Editing a nanobody against GspF

The target was the bacterial general secretion pathway protein GspF, represented by this sequence: MSLRRARSVDEYVEWVRQAVFEVDDLRDCLEYESEDLATFPAFLDPLEAGIKAIYTAMKDGSYAFGREDLPFMDLAGKYAEEIPFHTLLKQINETHRRGIDVGGDDA

The starting binder was a nanobody, numbered sequentially here rather than by an antibody scheme: EVQLVESGGGVVQPGGSLRLSCVASRIDIGNDMMAWYRQTPGNQRDWLATIIGPSAIIYADSVKGRFTVSRDNAKNTVYLQMNSLRPEDTALYYCRDESSGYWGQGTLVTVSS

In silico complex, binder last:
Amino acid sequence: MSLRRARSVDEYVEWVRQAVFEVDDLRDCLEYESEDLATFPAFLDPLEAGIKAIYTAMKDGSYAFGREDLPFMDLAGKYAEEIPFHTLLKQINETHRRGIDVGGDDA
Amino acid sequence: EVQLVESGGGVVQPGGSLRLSCVASRIDIGNDMMAWYRQTPGNQRDWLATIIGPSAIIYADSVKGRFTVSRDNAKNTVYLQMNSLRPEDTALYYCRDESSGYWGQGTLVTVSS
């Protein structure tokens, strides 16, 4: 398995938009399985907020690439088996840390 | 058994600040995922912020930029610094140790002139 980076800004924004969809879908699935909405997994609220913060920053122009992991990556790693889209999150994080893949060799 | 005790609540004017404390006993919370919530009557508890590890903290949009979470491992304590308080921040504030599932009993914050 190899992690890839987004090849354009448009693809990167689309990956983040997809992650927003996936975390909303995960919440819906957990609501279906639970008789009591107050018993959601502890990771869900911070994961959702962290993903949506990136998308919001992209939409309002305040997003910046960085050299550190996105805040939710420790969470995504710790709960990877409960997060069906964790590979998407890893690829978003790789793009965040290393920028857009413009097709050149990574030396 | 784990005990979490919140304190620091009180009455404050809009625009004011408060610092809440959550002191843990019978568990070392230094590496635990800890969270702050608040609740108004008749509503579900609202998640505010989570400290995931030593340096990873995520905030709800409603409080981002105004609230800050920190921890002091020497005192086995998590803090919620609340600035620029608004009337809608009036609530009972709880901490939770997400590893154990224990809740504190809450501390009341009232933002009113």

The site was largely helical and joined two stretches of the target, one around Pro46 and the other around Leu75, with charged residues bordering a mostly nonpolar surface. The binder met it with framework Trp47 and residues from all three complementarity-determining regions (CDRs): Met33 in CDR1, Thr50, Ile52 and Ile58 in CDR2, and Glu98 in CDR3.

All structures and binding changes were computed predictions, not measurements. Each design was made from, and compared with, the best one so far, called the parent sequence.

Design 1. The edit was Ser99 to Asp, in CDR3, where the serine had no lasting contact with the target. Under this variant, interaction was predicted to be favored. The aspartate formed a salt bridge with target Lys78, suggesting that an idle position had gained a useful charge pairing. Asp99 was carried forward.

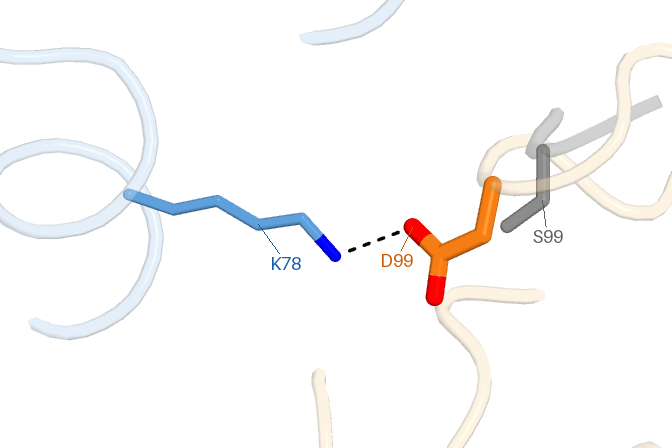
Ser99 to Asp beside target Lys78, with the old side chain in gray, the new one in orange and the target residue in blue. Only one of the repeated predictions is pictured each time, with dashes for its possible hydrogen bonds; some don't hold up in repeat predictions, and the text doesn't count them.

Design 2. Thr50 to Trp replaced a small CDR2 residue that rested against target Pro46. Our calculations indicated that the edit strongly disfavored complex formation, and the binder could no longer be placed reliably. The position probably needed threonine's compact shape, which a bulky indole ring could not imitate.

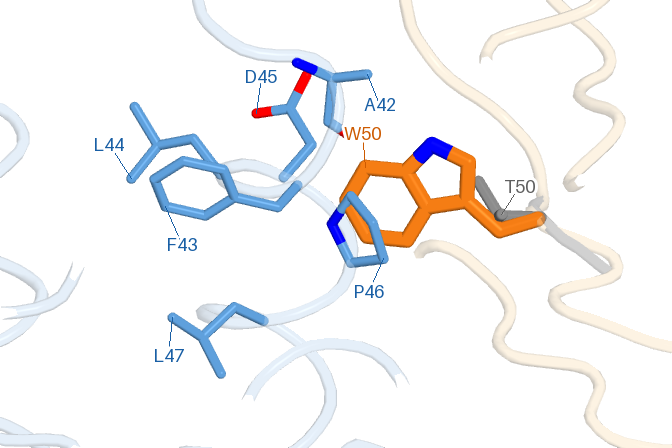
Thr50 to Trp, laid onto the parent's pose, with target residues Ala42 through Leu47.

Design 3. Ser100 to Asn changed a CDR3 residue with no consistent target partner. Carrying it, the binder was essentially unchanged in predicted binding. Asparagine found no partner either, and binder Ala56 lost a contact with target Pro71 at no evident cost. Position 100 apparently lay outside the working interface, and the serine stayed.

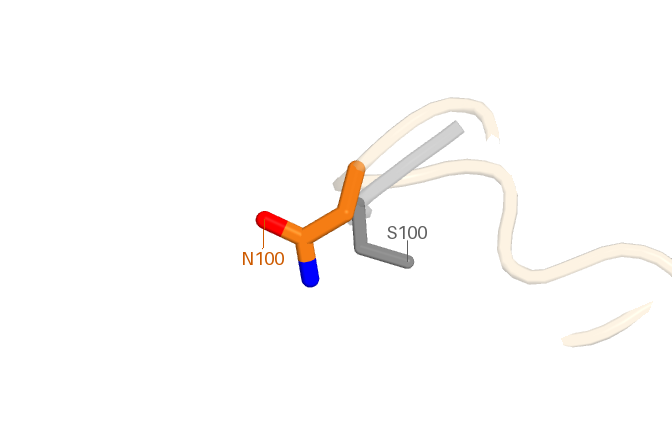
Ser100 to Asn, with no target residue near enough to be drawn.

Design 4. Asp99 to Tyr exchanged the CDR3 partner of target Lys78 for a neutral aromatic residue. This left the modelled hold on the target much looser, with no dependable binding arrangement. The lost charge was probably only part of the cause, since the original serine was also neutral. The large ring may have been hard to accommodate.

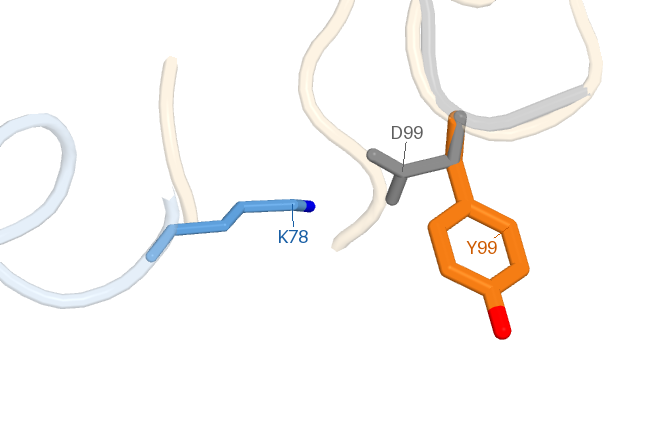
Asp99 to Tyr, laid onto the parent's pose, beside target Lys78.

Design 5. Ile58 to Ala shortened a CDR2 side chain that touched target Pro46, Ala49, Pro71 and Phe72. Interaction was predicted to be strongly disfavored, and no well-defined complex emerged. Isoleucine had spanned both stretches of the site, a distance that alanine's methyl group presumably could not cover.

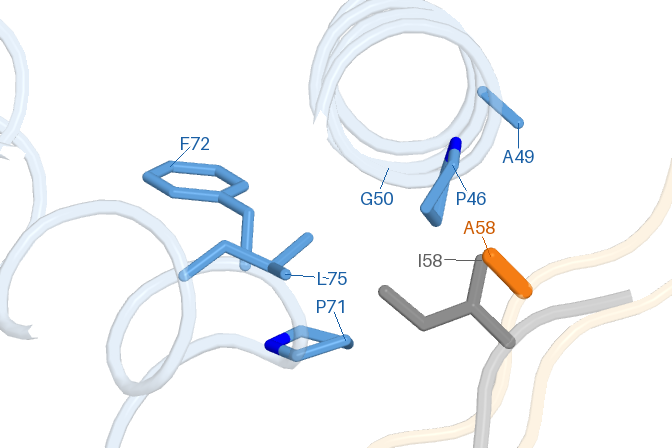
Ile58 to Ala among target Pro46, Ala49, Pro71 and Phe72.

Design 6. Ile52 to Asn altered the CDR2 residue lying against target Asp74 and Leu75. By our calculations, the edit heavily disfavored complex formation, leaving the binder's position uncertain. Because the two side chains are similar in size, polarity was the likelier problem: an amide pressed against leucine gives up water without gaining hydrogen bonds.

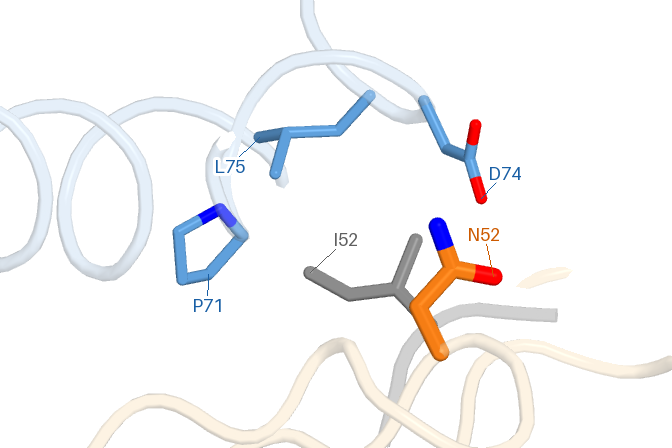
Ile52 to Asn near target Pro71, Asp74 and Leu75.

Design 7. Tyr59 to Trp enlarged a CDR2 residue that only grazed target Ala49. With this edit, the binder was severely impaired in predicted binding and had no reliable placement. So slight a contact did not explain the result, although tyrosine may have helped support the shape of CDR2.

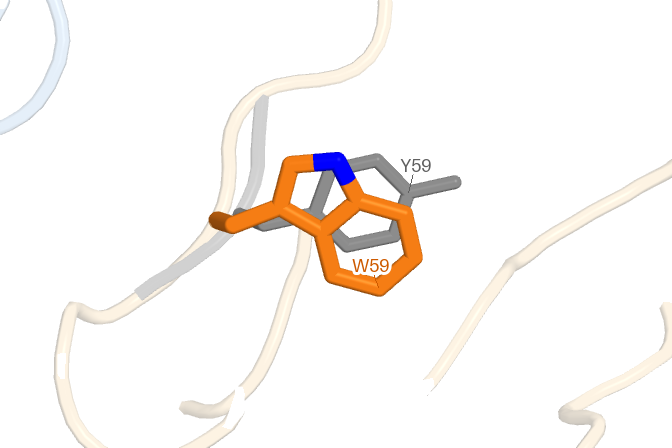
Tyr59 to Trp, with no target residue close enough to be shown.

Design 8. Ile58 to Val removed a single carbon from the side chain that met target Pro46, Ala49, Pro71 and Phe72. The computed hold became far looser, and the complex was poorly defined. Valine retains isoleucine's branching and nonpolar character, so the loss pointed to insufficient reach, as it had with alanine.

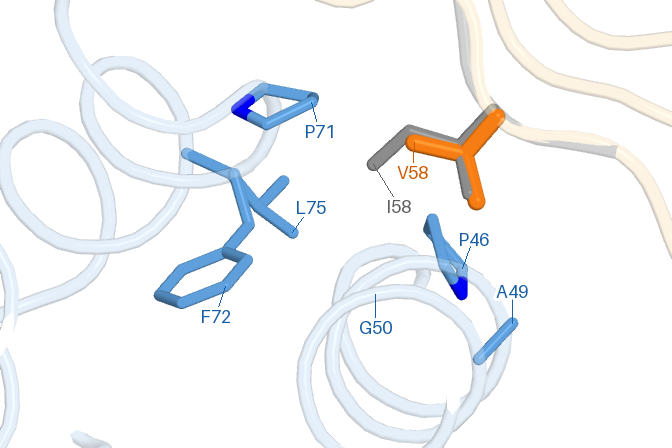
Ile58 to Val among target Pro46, Ala49, Pro71 and Phe72.

Design 9. Thr50 to Asp put a negative charge where the binder touched target Pro46. Under this variant, interaction was expected to be strongly disfavored, and no trustworthy arrangement was found. Aspartate is small, so bulk could not be the only constraint here. Burying a carboxylate against proline, near target Asp45, was plausibly costly.

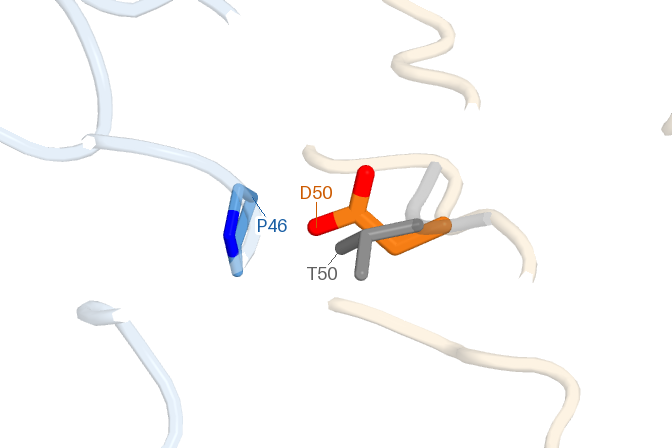
Thr50 to Asp, laid onto the parent's pose, beside target Pro46.

Design 10. Ile52 to Arg brought a long, positive side chain to the position contacting target Asp74 and Leu75. Our calculations indicated that it greatly disfavored complex formation. No settled complex emerged, despite the possibility of pairing with Asp74. Together with the asparagine result, this suggested that nonpolar contact with Leu75 mattered more.

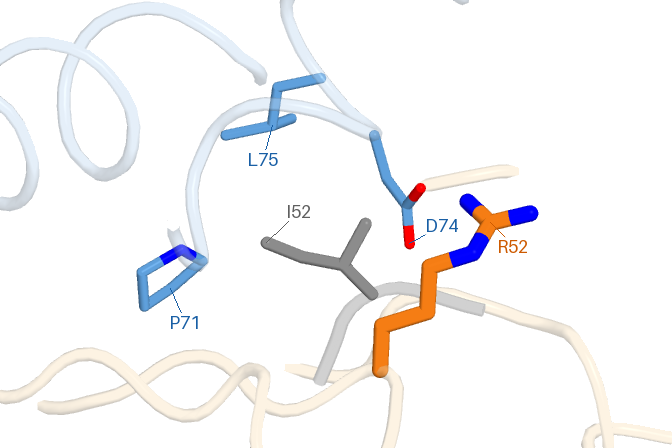
Ile52 to Arg near target Pro71, Asp74 and Leu75.

Design 11. Two CDR2 edits came together, Ile52 to Leu and Ser55 to Arg. The isoleucine had touched target Asp74 and Leu75, whereas the serine had no regular partner. Carrying both, the binder was improved in predicted binding. Leu52 preserved the old contacts, and Arg55 lay against target Glu68 in a salt bridge. Binder Met33 also reached target Lys78, while binder Ala56 traded target Pro71 for Asp74. The charge pair or the adjusted packing could have helped, but neither edit was tested alone. Both entered the parent sequence.

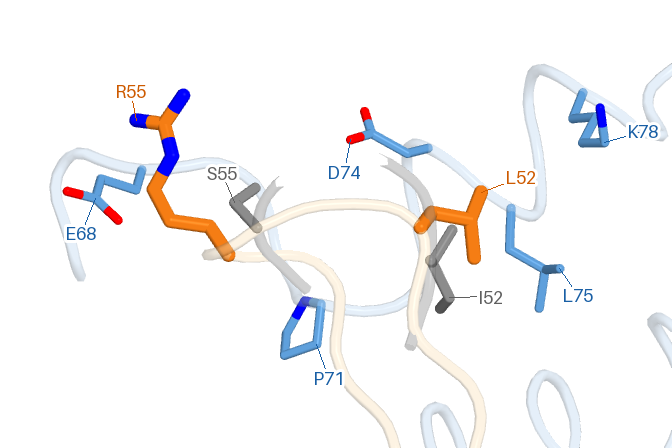
Ile52 to Leu and Ser55 to Arg, with target Glu68, Pro71, Asp74, Leu75 and Lys78.

Design 12. Thr50 to His placed an imidazole ring at the binder's contact with target Pro46. It left the predicted hold much looser, and the binder's location became unclear. Histidine is smaller than tryptophan, but its flat, polar ring was probably still a poor fit for the space threonine occupied.

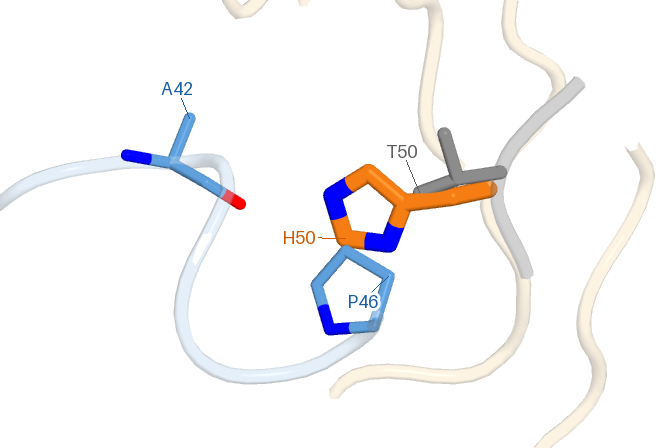
Thr50 to His beside target Ala42 and Pro46.

Design 13. Met33 to Val shortened the CDR1 residue that touched target Ala42, Leu75, Lys78 and Tyr79. Interaction was predicted to be disfavored. Valine retained only the Lys78 contact, suggesting that methionine's long, flexible chain was needed to reach across both parts of the site. The parent sequence kept Met33.

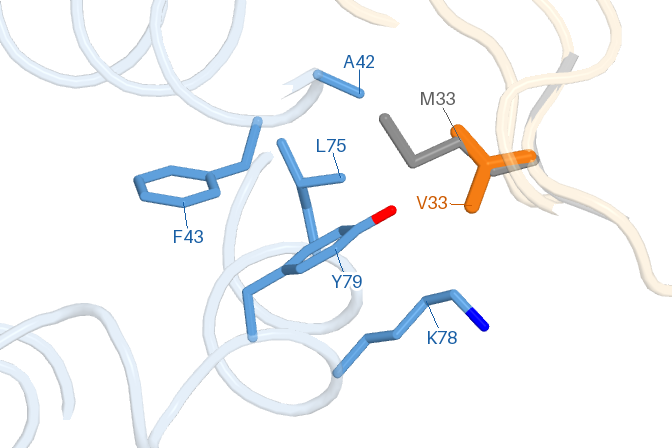
Met33 to Val among target Ala42, Phe43, Leu75, Lys78 and Tyr79.

Design 14. Arg55 to Gly in CDR2 was combined with Glu98 to Thr in CDR3. The arginine had paired with target Glu68, and the glutamate had rested against target Ala42. In our calculations, the combination strongly disfavored complex formation and gave no reliable structure for the pair. A lost salt bridge, a floppier loop or a lost Ala42 contact might have contributed, but the two edits could not be judged separately.

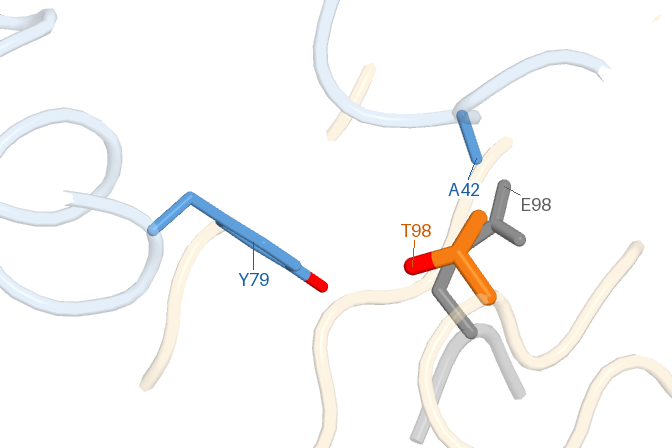
Glu98 to Thr near target Ala42 and Tyr79.

Design 15. Ile58 to Phe introduced an aromatic ring where the binder met target Pro46, Ala49, Pro71 and Phe72. With it, the binder was improved in modelled binding. The ring kept both prolines and Phe72, gave up Ala49 and added target Gly50 and Leu75. Elsewhere, binder Met33 lost target Lys78 and binder Ala56 lost target Asp74. Fuller coverage of the nonpolar patch apparently outweighed these losses, consistent with the way aromatic faces stack against proline. Phe58 was carried forward.

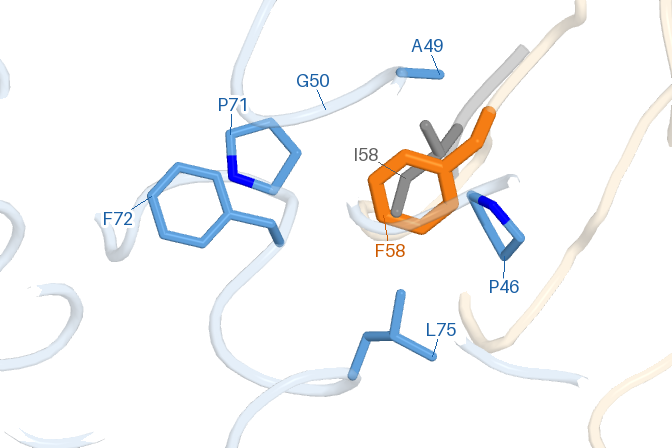
Ile58 to Phe among target Pro46, Ala49, Gly50, Pro71, Phe72 and Leu75.

Design 16. Ala56 to Ser added a hydroxyl to a CDR2 residue that lightly brushed target Pro71 and Asp74. The predicted hold stayed about as it was. Serine formed a hydrogen bond to the backbone of Pro71, which perhaps merely replaced bonds to water. The parent sequence retained alanine.

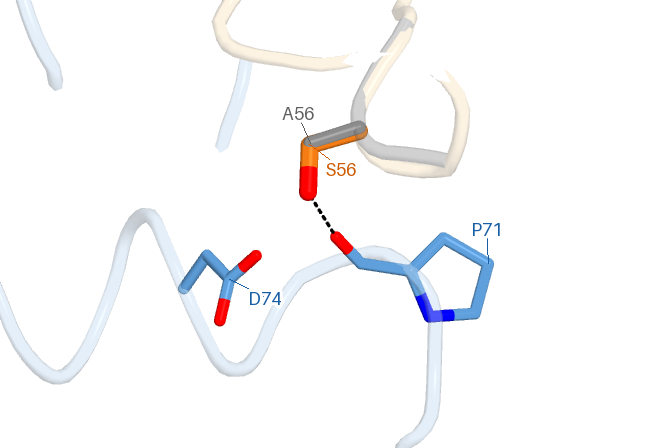
Ala56 to Ser beside target Pro71 and Asp74.

Design 17. Phe58 to Trp enlarged the ring that contacted target Pro46, Gly50, Pro71, Phe72 and Leu75. Under this variant, interaction was computed to be disfavored. Tryptophan lost Gly50 and Phe72, and binder Leu52 lost target Leu75, although binder Ala56 regained target Asp74. The larger ring probably seated less well and disturbed its neighbors, so Phe58 stayed.

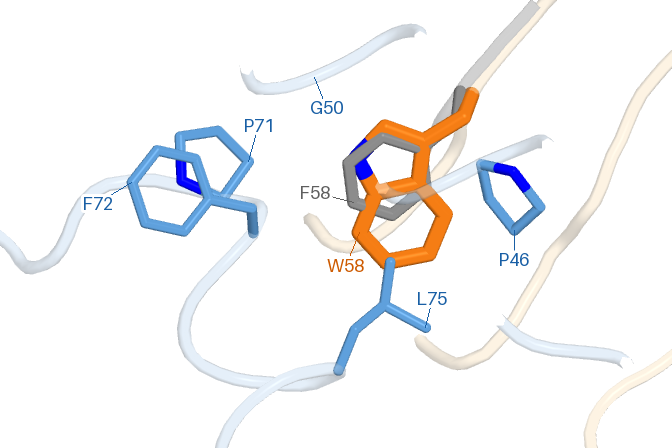
Phe58 to Trp among target Pro46, Gly50, Pro71, Phe72 and Leu75.

Design 18. Thr50 to Tyr kept a hydroxyl at the position touching target Pro46, but mounted it on an aromatic ring. Our calculations indicated that this strongly disfavored complex formation, with no credible placement of the binder. Like the other replacements here, it suggested a need for a compact, uncharged side chain.

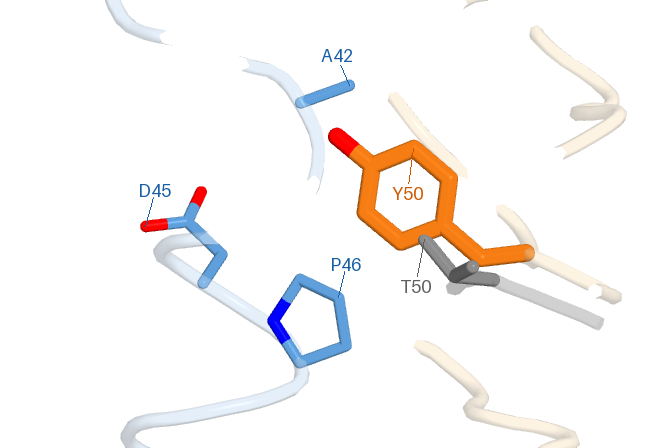
Thr50 to Tyr, laid onto the parent's pose, with target Ala42, Asp45 and Pro46.

The best overall was design 15, which combined Ile52 to Leu, Ser55 to Arg, Ile58 to Phe and Ser99 to Asp. Its interface was confidently modelled, and its predicted binding was far better than that of the starting nanobody.

Its sequence was: EVQLVESGGGVVQPGGSLRLSCVASRIDIGNDMMAWYRQTPGNQRDWLATILGPRAIFYADSVKGRFTVSRDNAKNTVYLQMNSLRPEDTALYYCRDEDSGYWGQGTLVTVSS

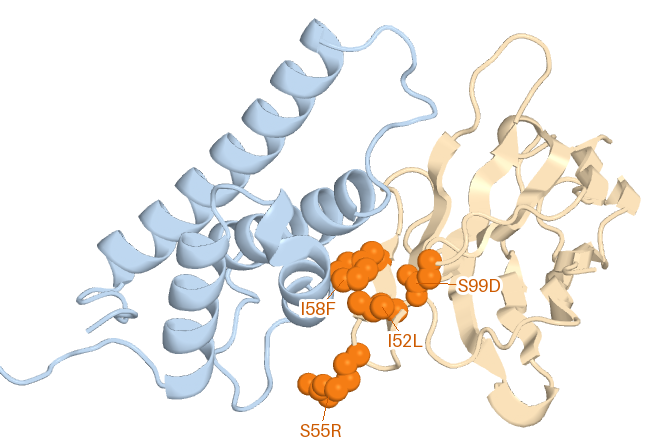
The whole final complex, with the target in pale blue, the binder in pale orange and side chains that differ from the start as orange spheres.

Taken together, the predictions favored a binder with closely fitted nonpolar side chains over target Pro46, Pro71, Phe72 and Leu75. Phenylalanine was the best size tried at binder position 58, position 52 suited leucine or isoleucine, and position 33 benefited from methionine's reach. Compact Thr50 sat against target Pro46, as did Trp47, which also touched target Asp45 and Ala49 but was never edited.

Around this core, the predictions favored complementary charge, most clearly binder Asp99 opposite target Lys78. The case for binder Arg55 was weaker, because it was never changed alone and its pairing with target Glu68 was not among the final interface's steady contacts. Binder Glu98 remained against target Ala42, with its own contribution unresolved. The predictions argued against rings or a negative charge at binder position 50, polar or charged residues at 52, shorter side chains at 33 or 58, tryptophan at 58 or 59, and tyrosine at 99.